# Editing a nanobody against an Actinomycetes GAF domain-containing protein

The target, a GAF domain-containing protein from Actinomycetes: MTPNGARVRSGQQGQSGQGGETALDAVDWASIHHTIEEEVGVVLFTVLRFTQGGEVMERIYSSHADEYPVGGTKQVATQVSPDWVAACRDSGEPFLGATPADLDRIFDDASTIKALGCGSILNVPIPGPDGAPLATVNMCAPEGTYTPTAQERAVQIIDTGVESAKQQGASA

The starting nanobody, numbered sequentially rather than by an antibody scheme: EVQLVESGGGQVETGGSLRLSCQASGSTSNIGIMAWFRQRPGKEREFVATIIRKGNYTTYGSSVKGRFTISRDNAKSTVYLQMNSLKPEDTAVYYCYAVRRSSVSWGQGTQVTVSS

Structure prediction before any mutation:
């Protein structure tokens, strides 16, 4: 097995998921991540896109590649709580896990998140062309970081960055 | 890489005060979050206080709110924890914590002992 020393797995990613995948691929997630670090606060920053009709999420950006590598997946039906699904996948509303106990209830990987000193998580869905969420931006930080004002600012930063990519893609 | 060195721990009577300091060194520009955690005997490490660089807003664990104050001096790359009205339940190793570019650094800890 040559994991990736020679042959390129990256050549596979650009072929599927028209419109939605192209829009997400154009987003400068690192710039959004950096702005969130400066203006809101974050330890673990990931972006997961919905695939397989919304049954699977695939990580497309990660601040912590060892624990949360790009290409890792989550099964929506089993690895997040029903209220998370209702908000992030179904309604397109941001979702807050405000305490370590909330993390334990919502996420099957809560112990890894808490080991980073995180006690809260904010998930911001990204709407697709028809309004249905394509992805979530997921931000973990110490308990108390994501006040209502911080949540509003995070959404604004993400929306601005995603909109910028749409305008870049439209001119191409 | 950020290195963190705590100081100011020690023994104090119930009702007393202590001020902890944590000095960051190495690559200290743009440390976005600084915080204090503690580990009480027989317990898991727990959140005490956070200060976010943007806006300098602060958050406290419920057991210390009103008694502890976190602050920072950016010129010295230092975060402080003023601990007032100390209780025996505050006895713990206190750890400094910093996040720069999503990379977490922990200090080695300083012991605080509050005697009855």
């Amino acid at each position: 097995m040559t994991p990736n020393g020679a042959r390129v797995r990256s050549g596979q990613q650009g072929q599927s998921g028209q419109g939605g995948e192209t829009a997400l691929d154009a987003v400068d997630w690192a710039s959004i991540h950096h702005t969130i670090e400066e203006e809101v606060g974050v330890v673990l920053f990931t972006v997961l896109r919905f695939t397989q009709g919304g049954e699977v999420m695939e990580r497309i950006y990660s601040s912590h590649a060892d624990e949360y590598p790009v290409g890792g997946t989550k099964q929506v039906a089993t690895q997040v709580s029903p209220d998370w699904v209702a908000a992030c996948r179904d309604s397109g509303e941001p979702f807050l896990g405000a305490t370590p106990a909330d993390l334990d209830r919502i996420f099957d990987d809560a112990s890894t998140i808490k080991a980073l000193g995180c006690g809260s998580i904010l998930n911001v869905p990204i709407p697709g062309p028809d309004g249905a969420p394509l992805a979530t931006v997921n931000m973990c930080a110490p308990e108390g970081t994501y006040t209502p004002t911080a949540q509003e600012r995070a959404v604004q930063i993400i929306d601005t960055g995603v909109e910028s990519a749409k305008q870049q893609g439209a001119s191409a | 890489e950020v290195q963190l060195v705590e100081s100011g721990g020690g023994q104090v009577e119930t009702g007393g005060s202590l001020r902890l300091s944590c000095q960051a060194s190495g690559s200290t520009s743009n440390i976005g979050i600084m915080a204090w955690f503690r580990q009480r005997p027989g317990k898991e490490r727990e959140f005490v206080a956070t200060i976010i660089r943007k806006g300098n807003y602060t958050t406290y664990g419920s057991s210390v709110k009103g008694r502890f104050t976190i602050s920072r001096d950016n010129a010295k790359s230092t975060v402080y924890l003023q601990m007032n009205s100390l209780k025996p339940e505050d006895t713990a190793v206190y750890y400094c914590y910093a996040v720069r570019r999503s990379s977490v650094s922990w200090g080695q800890g300083t012991q605080v002992t509050v005697s009855s």

All structures here are computed models, and all binding outcomes are predictions drawn from them, not measurements.

Round 1. The S102E variant's predicted affinity sinks below that of the starting design. In the binder's CDR3, Ser102 hydrogen-bonds to target His33, Glu37 and the backbone of Val43, while its own backbone bonds to target Glu37 and His64. Glutamate only grazes target His34, Glu37 and His64, and the pose shifts. A longer, negative side chain probably fits poorly beside the acidic Glu37. The starting sequence remains the working design.

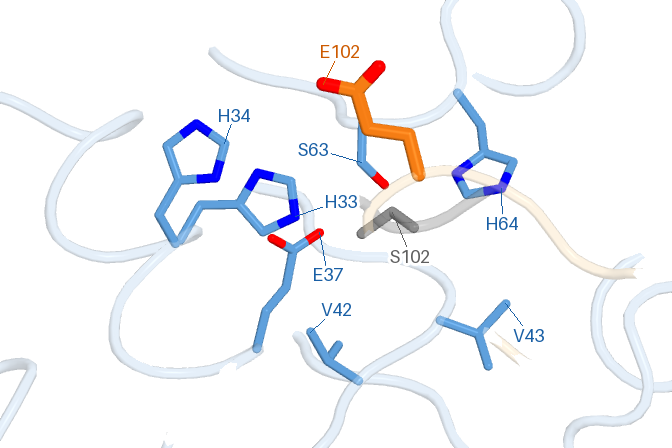
S102E near target His33, Glu37 and His64, with the old side chain gray, the new one orange and target residues blue. Throughout, dashed lines are the polar contacts of just the one model drawn; the text counts only contacts that most of the models share.

Round 2. Carrying G32D and Y97I, the binder is predicted to fall far short of the working design. Beforehand, Gly32 in CDR1 just brushes target Glu37, and Tyr97 in CDR3 hydrogen-bonds to the backbone of target Leu116 while resting against Gly117 and Pro142. The variant cannot be placed reliably on the target. Either an acid near Glu37 or the loss of tyrosine's ring and hydroxyl could be responsible, and neither edit is kept.

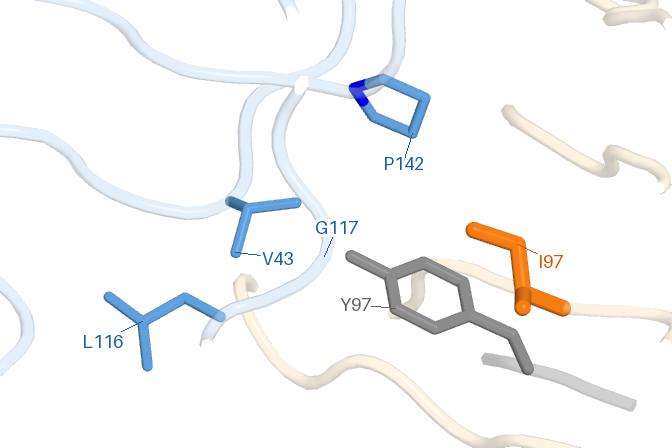
Y97I with target Val43, Leu116, Gly117 and Pro142.

Round 3. The G55N variant is predicted to be a stronger binder than the working design. Neither glycine nor asparagine at this CDR2 position holds a steady target contact. Elsewhere, binder Tyr57 gains packing against target Thr147, and binder Arg101 against target Glu37, while hydrogen bonds from binder Thr59 to target Gly144 and from binder Ser102 to target His64 disappear. The benefit seems indirect, perhaps through the shape of the loop. G55N joins the working design.

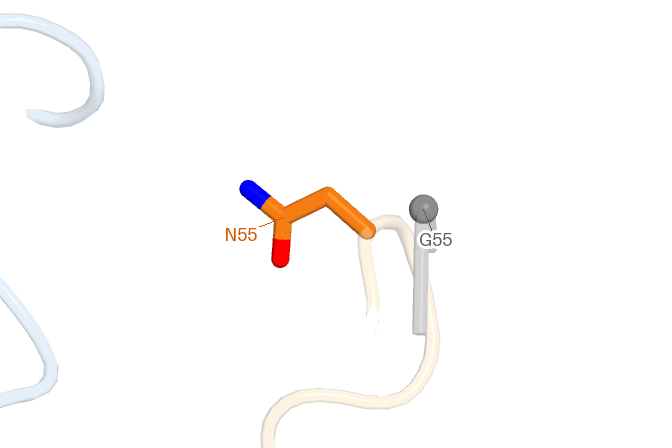
G55N, with no target residue close enough to be drawn.

Round 4. Given Y57E and Y97I, predicted binding drops sharply. In CDR2, Glu57 keeps the packing against target Thr147 and adds a hydrogen bond to it. Binder Ile97 still meets target Pro142 but loses Gly117 and the bond to Leu116. Other packing rearranges, with framework Phe37 moving from target Gly117 to Pro142. Y97I is common to this loss and that of round 2, which makes it a suspect, though neither round isolates it. Both edits are dropped.

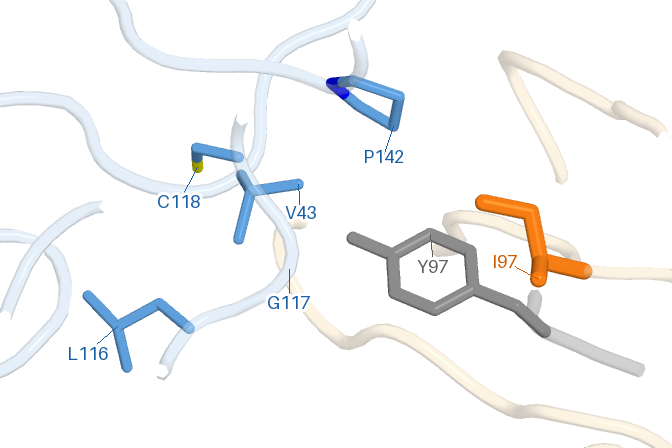
Y97I among target Leu116, Gly117, Cys118 and Pro142.

Round 5. The verdict on V104F is a large predicted loss. Val104 in CDR3 sits against target Val43, whereas phenylalanine lies against target Leu116. Binder Ser102 also loses its packing with Val43, although it recovers its backbone bond to target His64. The ring may be too bulky to preserve the close fit around Val43, so a larger hydrophobic residue need not help. The working design is unchanged.

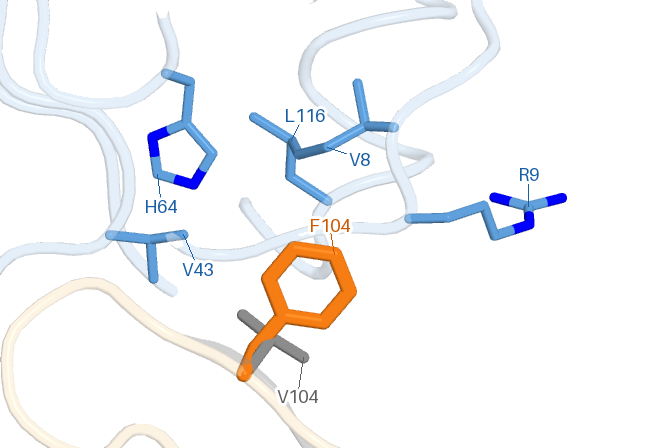
V104F with target Val43, His64 and Leu116.

Round 6. With R53W and R101I, computed affinity falls far below that of the working design. Arg53 in CDR2 lightly touches target Glu38, and tryptophan finds no lasting contact. Arg101 in CDR3 leans on target Glu37, which isoleucine hardly reaches. Removing two positive charges beside these helical glutamates plausibly weakens electrostatic attraction, but each edit's share is unknown. Neither is retained.

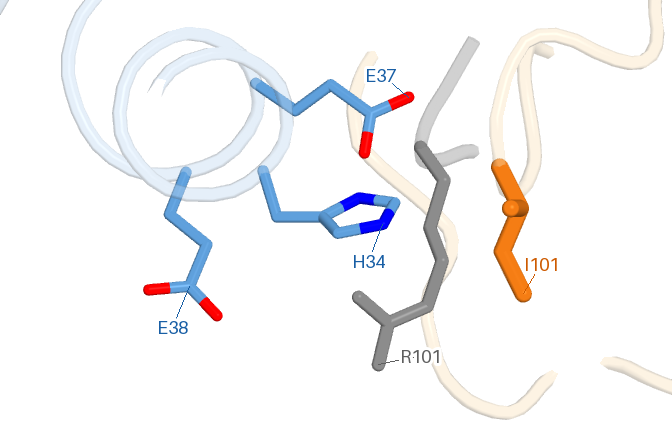
R101I beside target His34, Glu37 and Glu38.

Round 7. The binder carrying V99L greatly underperforms the working design in modeled binding. Val99 in CDR3 nestles against target Val43, and with leucine there, no dependable pose emerges. Leucine is also hydrophobic, but it is longer and branches farther from the backbone, which suggests that shape matters closely at this spot. Valine stays.

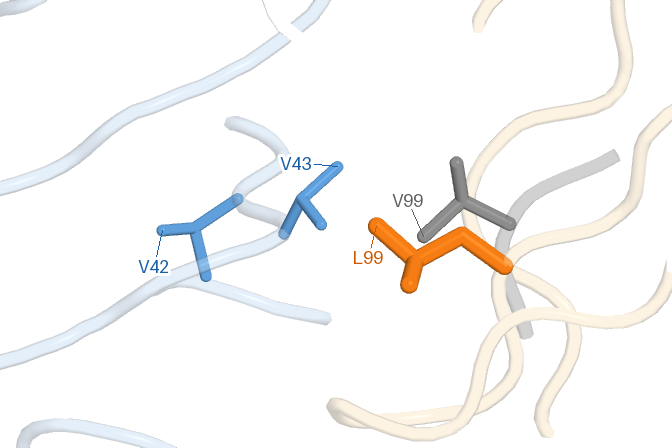
V99L next to target Val42 and Val43.

Round 8. The variant with R101H and V104P is a stronger predicted binder than the working design. In CDR3, His101 only skims target Glu37, where arginine packed, and Pro104 preserves valine's contact with target Val43. These contacts do not explain the gain. Proline restricts the backbone and might steady the loop while remaining compact, but either edit could be responsible. Both are carried forward.

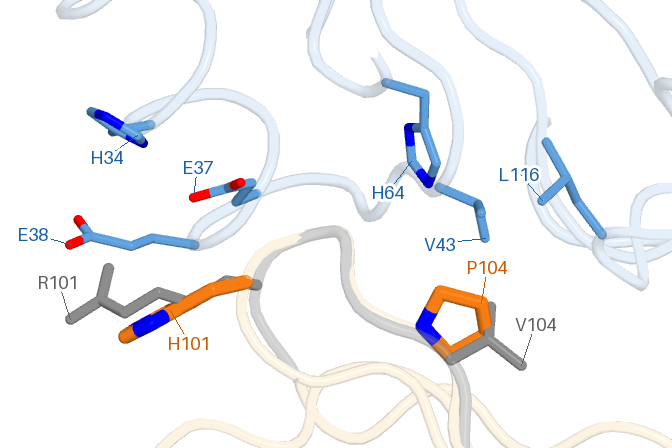
V104P and R101H with target Glu37, Val43, His64 and Leu116.

Round 9. Given T59K, modeled binding drops. Thr59 in CDR2 rests on target Gly144, while lysine meets target Gly117 in a different binder pose. A long, charged side chain may be unable to lie against the target loop as the short threonine does. The edit is set aside.

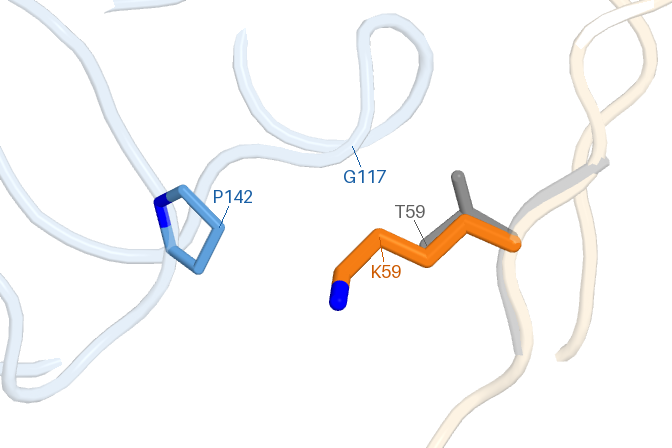
T59K near target Gly117 and Pro142, with the old binder laid onto the new pose.

Round 10. For I33V with R53G, the computed verdict is a large loss. Ile33 in CDR1 packs against target Gly41 and Pro142, but the shorter valine merely grazes Val42. Binder position 53 stays in marginal contact with target Glu38. Framework Phe47 picks up target Pro142, yet binder Tyr97 loses it, and binder Ser102 loses its packing on target Glu37 and a bond to the Val42 backbone. Trimming both side chains appears to loosen the wider interface, and the pair is discarded.

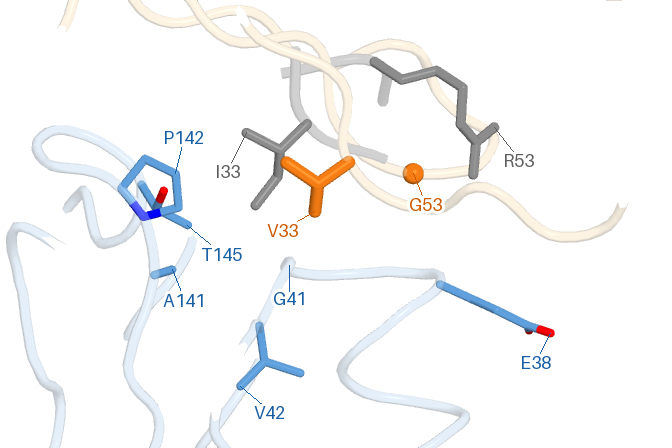
I33V and R53G with target Glu38, Gly41, Val42 and Pro142.

Round 11. With S102R and P104K, expected affinity sinks far below that of the working design. Binder Ser102 bonds to target His33, Glu37 and the Val42 backbone, and both it and Pro104 touch target Val43. The variant has no trustworthy pose. Two long, positive side chains probably crowd this partly hydrophobic site, even with a glutamate nearby. Neither edit is kept.

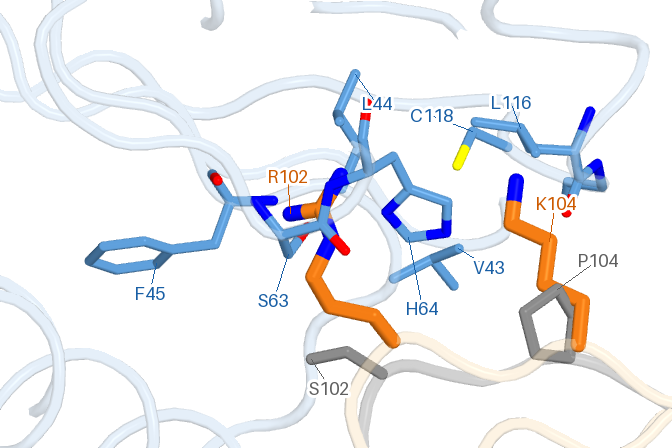
S102R and P104K laid onto the earlier design's pose, near target Val43, His64 and Leu116.

Round 12. Carrying M34W and I52L, the binder is predicted to outperform the working design. Position 34 in CDR1 has no stable target contact as methionine or tryptophan. In CDR2, Ile52 packs against target Thr145, which leucine only brushes. The contacts offer no explanation, though altered packing within the nanobody is one possibility. The edits enter the working design together, with neither credited alone.

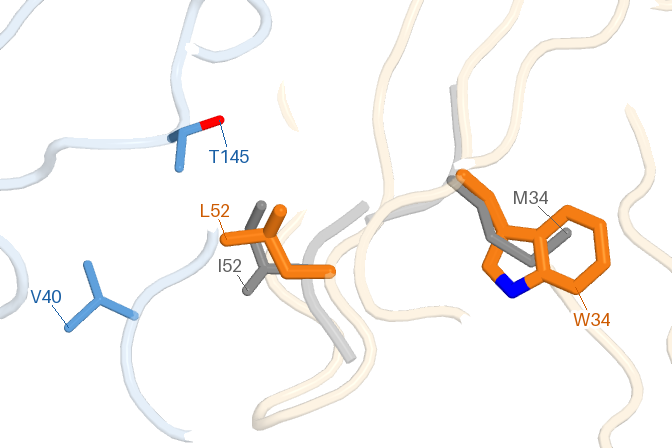
I52L and M34W with target Val40 and Thr145.

Round 13. The S102W variant is predicted to be a far weaker binder than the working design. Binder Ser102 has hydrogen bonds to target His33, Glu37, His64 and the Val42 backbone, and it packs against Val43. With tryptophan, the binder finds no convincing placement. The large ring likely cannot fit where the small hydroxyl does, so serine stays.

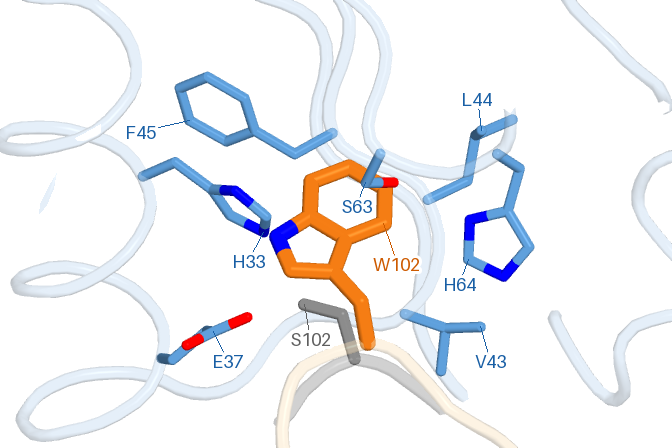
S102W laid onto the earlier design's pose, among target His33, Glu37, Val43 and His64.

Round 14. Given S102I, computed binding falls steeply. The same network around target His33 and Glu37 is at stake, and again no reliable pose results. Isoleucine is much smaller than tryptophan, but it is still bulkier than serine and its side chain cannot hydrogen-bond, so both size and polarity may count. The edit is dropped.

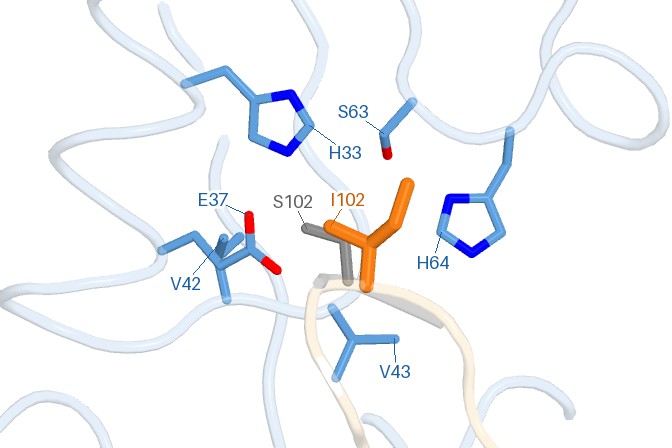
S102I with target His33, Glu37, Val42 and His64.

Round 15. The verdict on Y57R with S102G is a large predicted loss. The edits remove the binder ring that lies against target Thr147 and the hydroxyl beside target His33 and Glu37, and the resulting complex is too uncertain to describe. Glycine cannot crowd its neighbors, which hints that smallness alone is insufficient at 102, although Y57R may contribute to the loss. The working design stands.

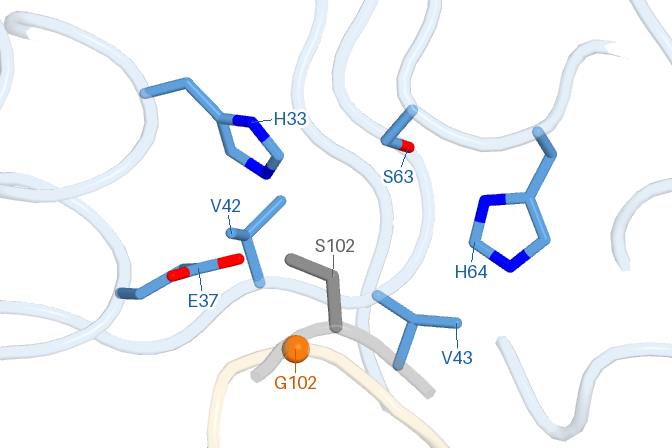
S102G laid onto the earlier design's pose, near target His33, Glu37, Val42 and His64.

Round 16. With R53L and Y97F, predicted affinity falls below that of the working design. Binder Arg53 by now forms a salt bridge with target Glu38, and leucine makes no steady contact. Binder Phe97 packs against target Leu116, Gly117 and Pro142 but lacks the hydroxyl to bond with the Leu116 backbone. Either missing polar interaction could account for the loss. Keeping the ring may explain why it is milder than in the rounds with Y97I. Neither edit is adopted.

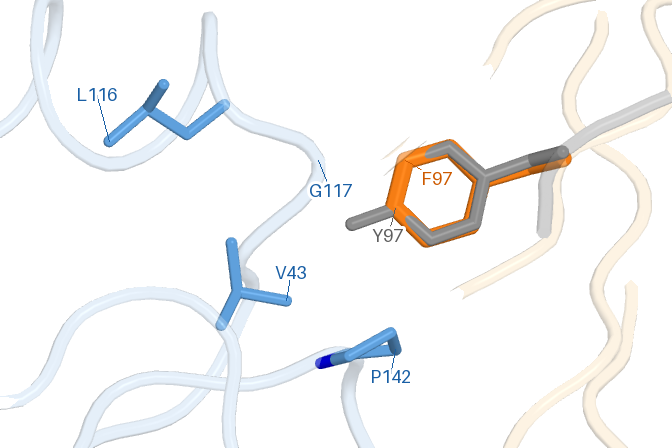
Y97F with target Val43, Leu116, Gly117 and Pro142.

Round 17. The binder carrying I33T and V99A trails the working design by a wide margin in predicted binding. Binder Ile33 covers target Gly41 and Pro142, and binder Val99 covers target Val43, whereas the variant cannot be positioned with confidence. Both edits remove hydrophobic surface, which probably leaves these contacts underfilled. Both are discarded.

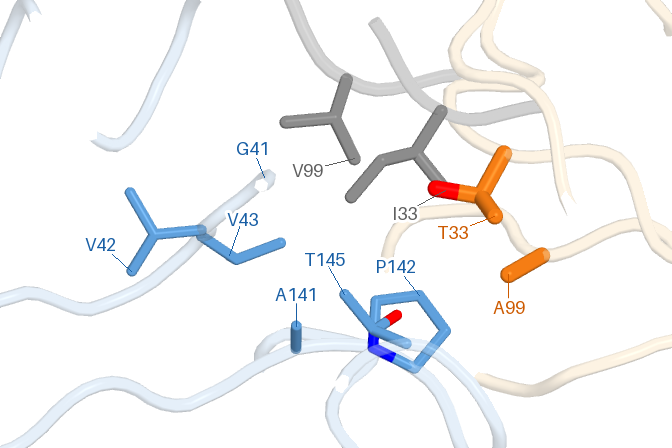
I33T and V99A with target Gly41, Val42, Val43 and Pro142.

Round 18. The variant with T59S and Y97P is a much weaker predicted binder than the working design. Serine removes a methyl group from the binder residue lying on target Gly144. Proline removes the ring and hydroxyl that engage target Leu116, Gly117 and Pro142, and it may also distort the binder's backbone. No credible pose remains, and the two effects cannot be separated. The pair is not kept.

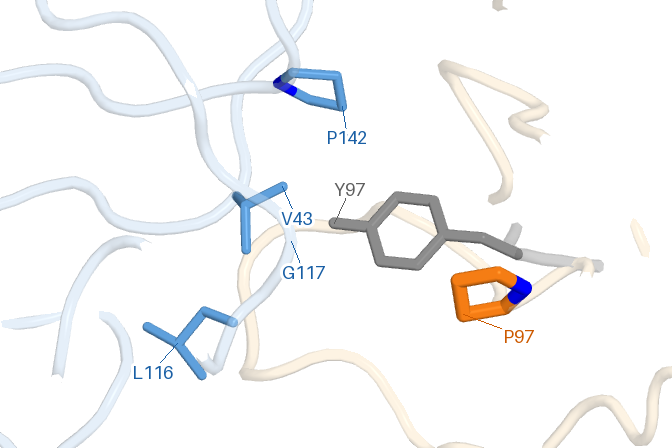
Y97P laid onto the earlier design's pose, beside target Leu116, Gly117 and Pro142.

The best design overall carries M34W, I52L, G55N, R101H and V104P, and it is predicted to bind far better than the start. Its sequence is: EVQLVESGGGQVETGGSLRLSCQASGSTSNIGIWAWFRQRPGKEREFVATILRKNNYTTYGSSVKGRFTISRDNAKSTVYLQMNSLKPEDTAVYYCYAVRHSSPSWGQGTQVTVSS

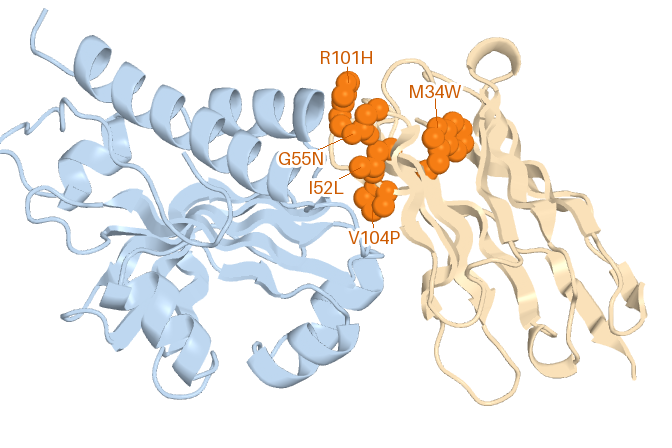
The whole final complex, with the target pale blue, the binder pale orange and side chains that differ from the start as orange spheres.

Against this target, the predictions favor preserving a close CDR3 fit. The firmest evidence, from single edits, supports a small, hydrogen-bonding serine at binder position 102 facing target His33 and Glu37, valine at 99 against target Val43, and a compact residue rather than phenylalanine at 104, where the best design has proline. In CDR2, threonine at 59 is preferred to lysine beside target Gly144. Paired edits suggest, less directly, tyrosine at 97 for target Leu116, Gly117 and Pro142, isoleucine at 33 for target Gly41 and Pro142, and arginine at 53 for target Glu38. Binder Phe37, Phe47, Lys54, Tyr57 and Trp106 supply the remaining packing in the confidently modeled final interface.

The predictions disfavor added bulk at binder positions 99 and 102, large side chains at 104, and combinations that trim the hydrophobic contacts or remove the ring at 97. They favor keeping those contacts intact while varying nearby positions that touch the target lightly or not at all.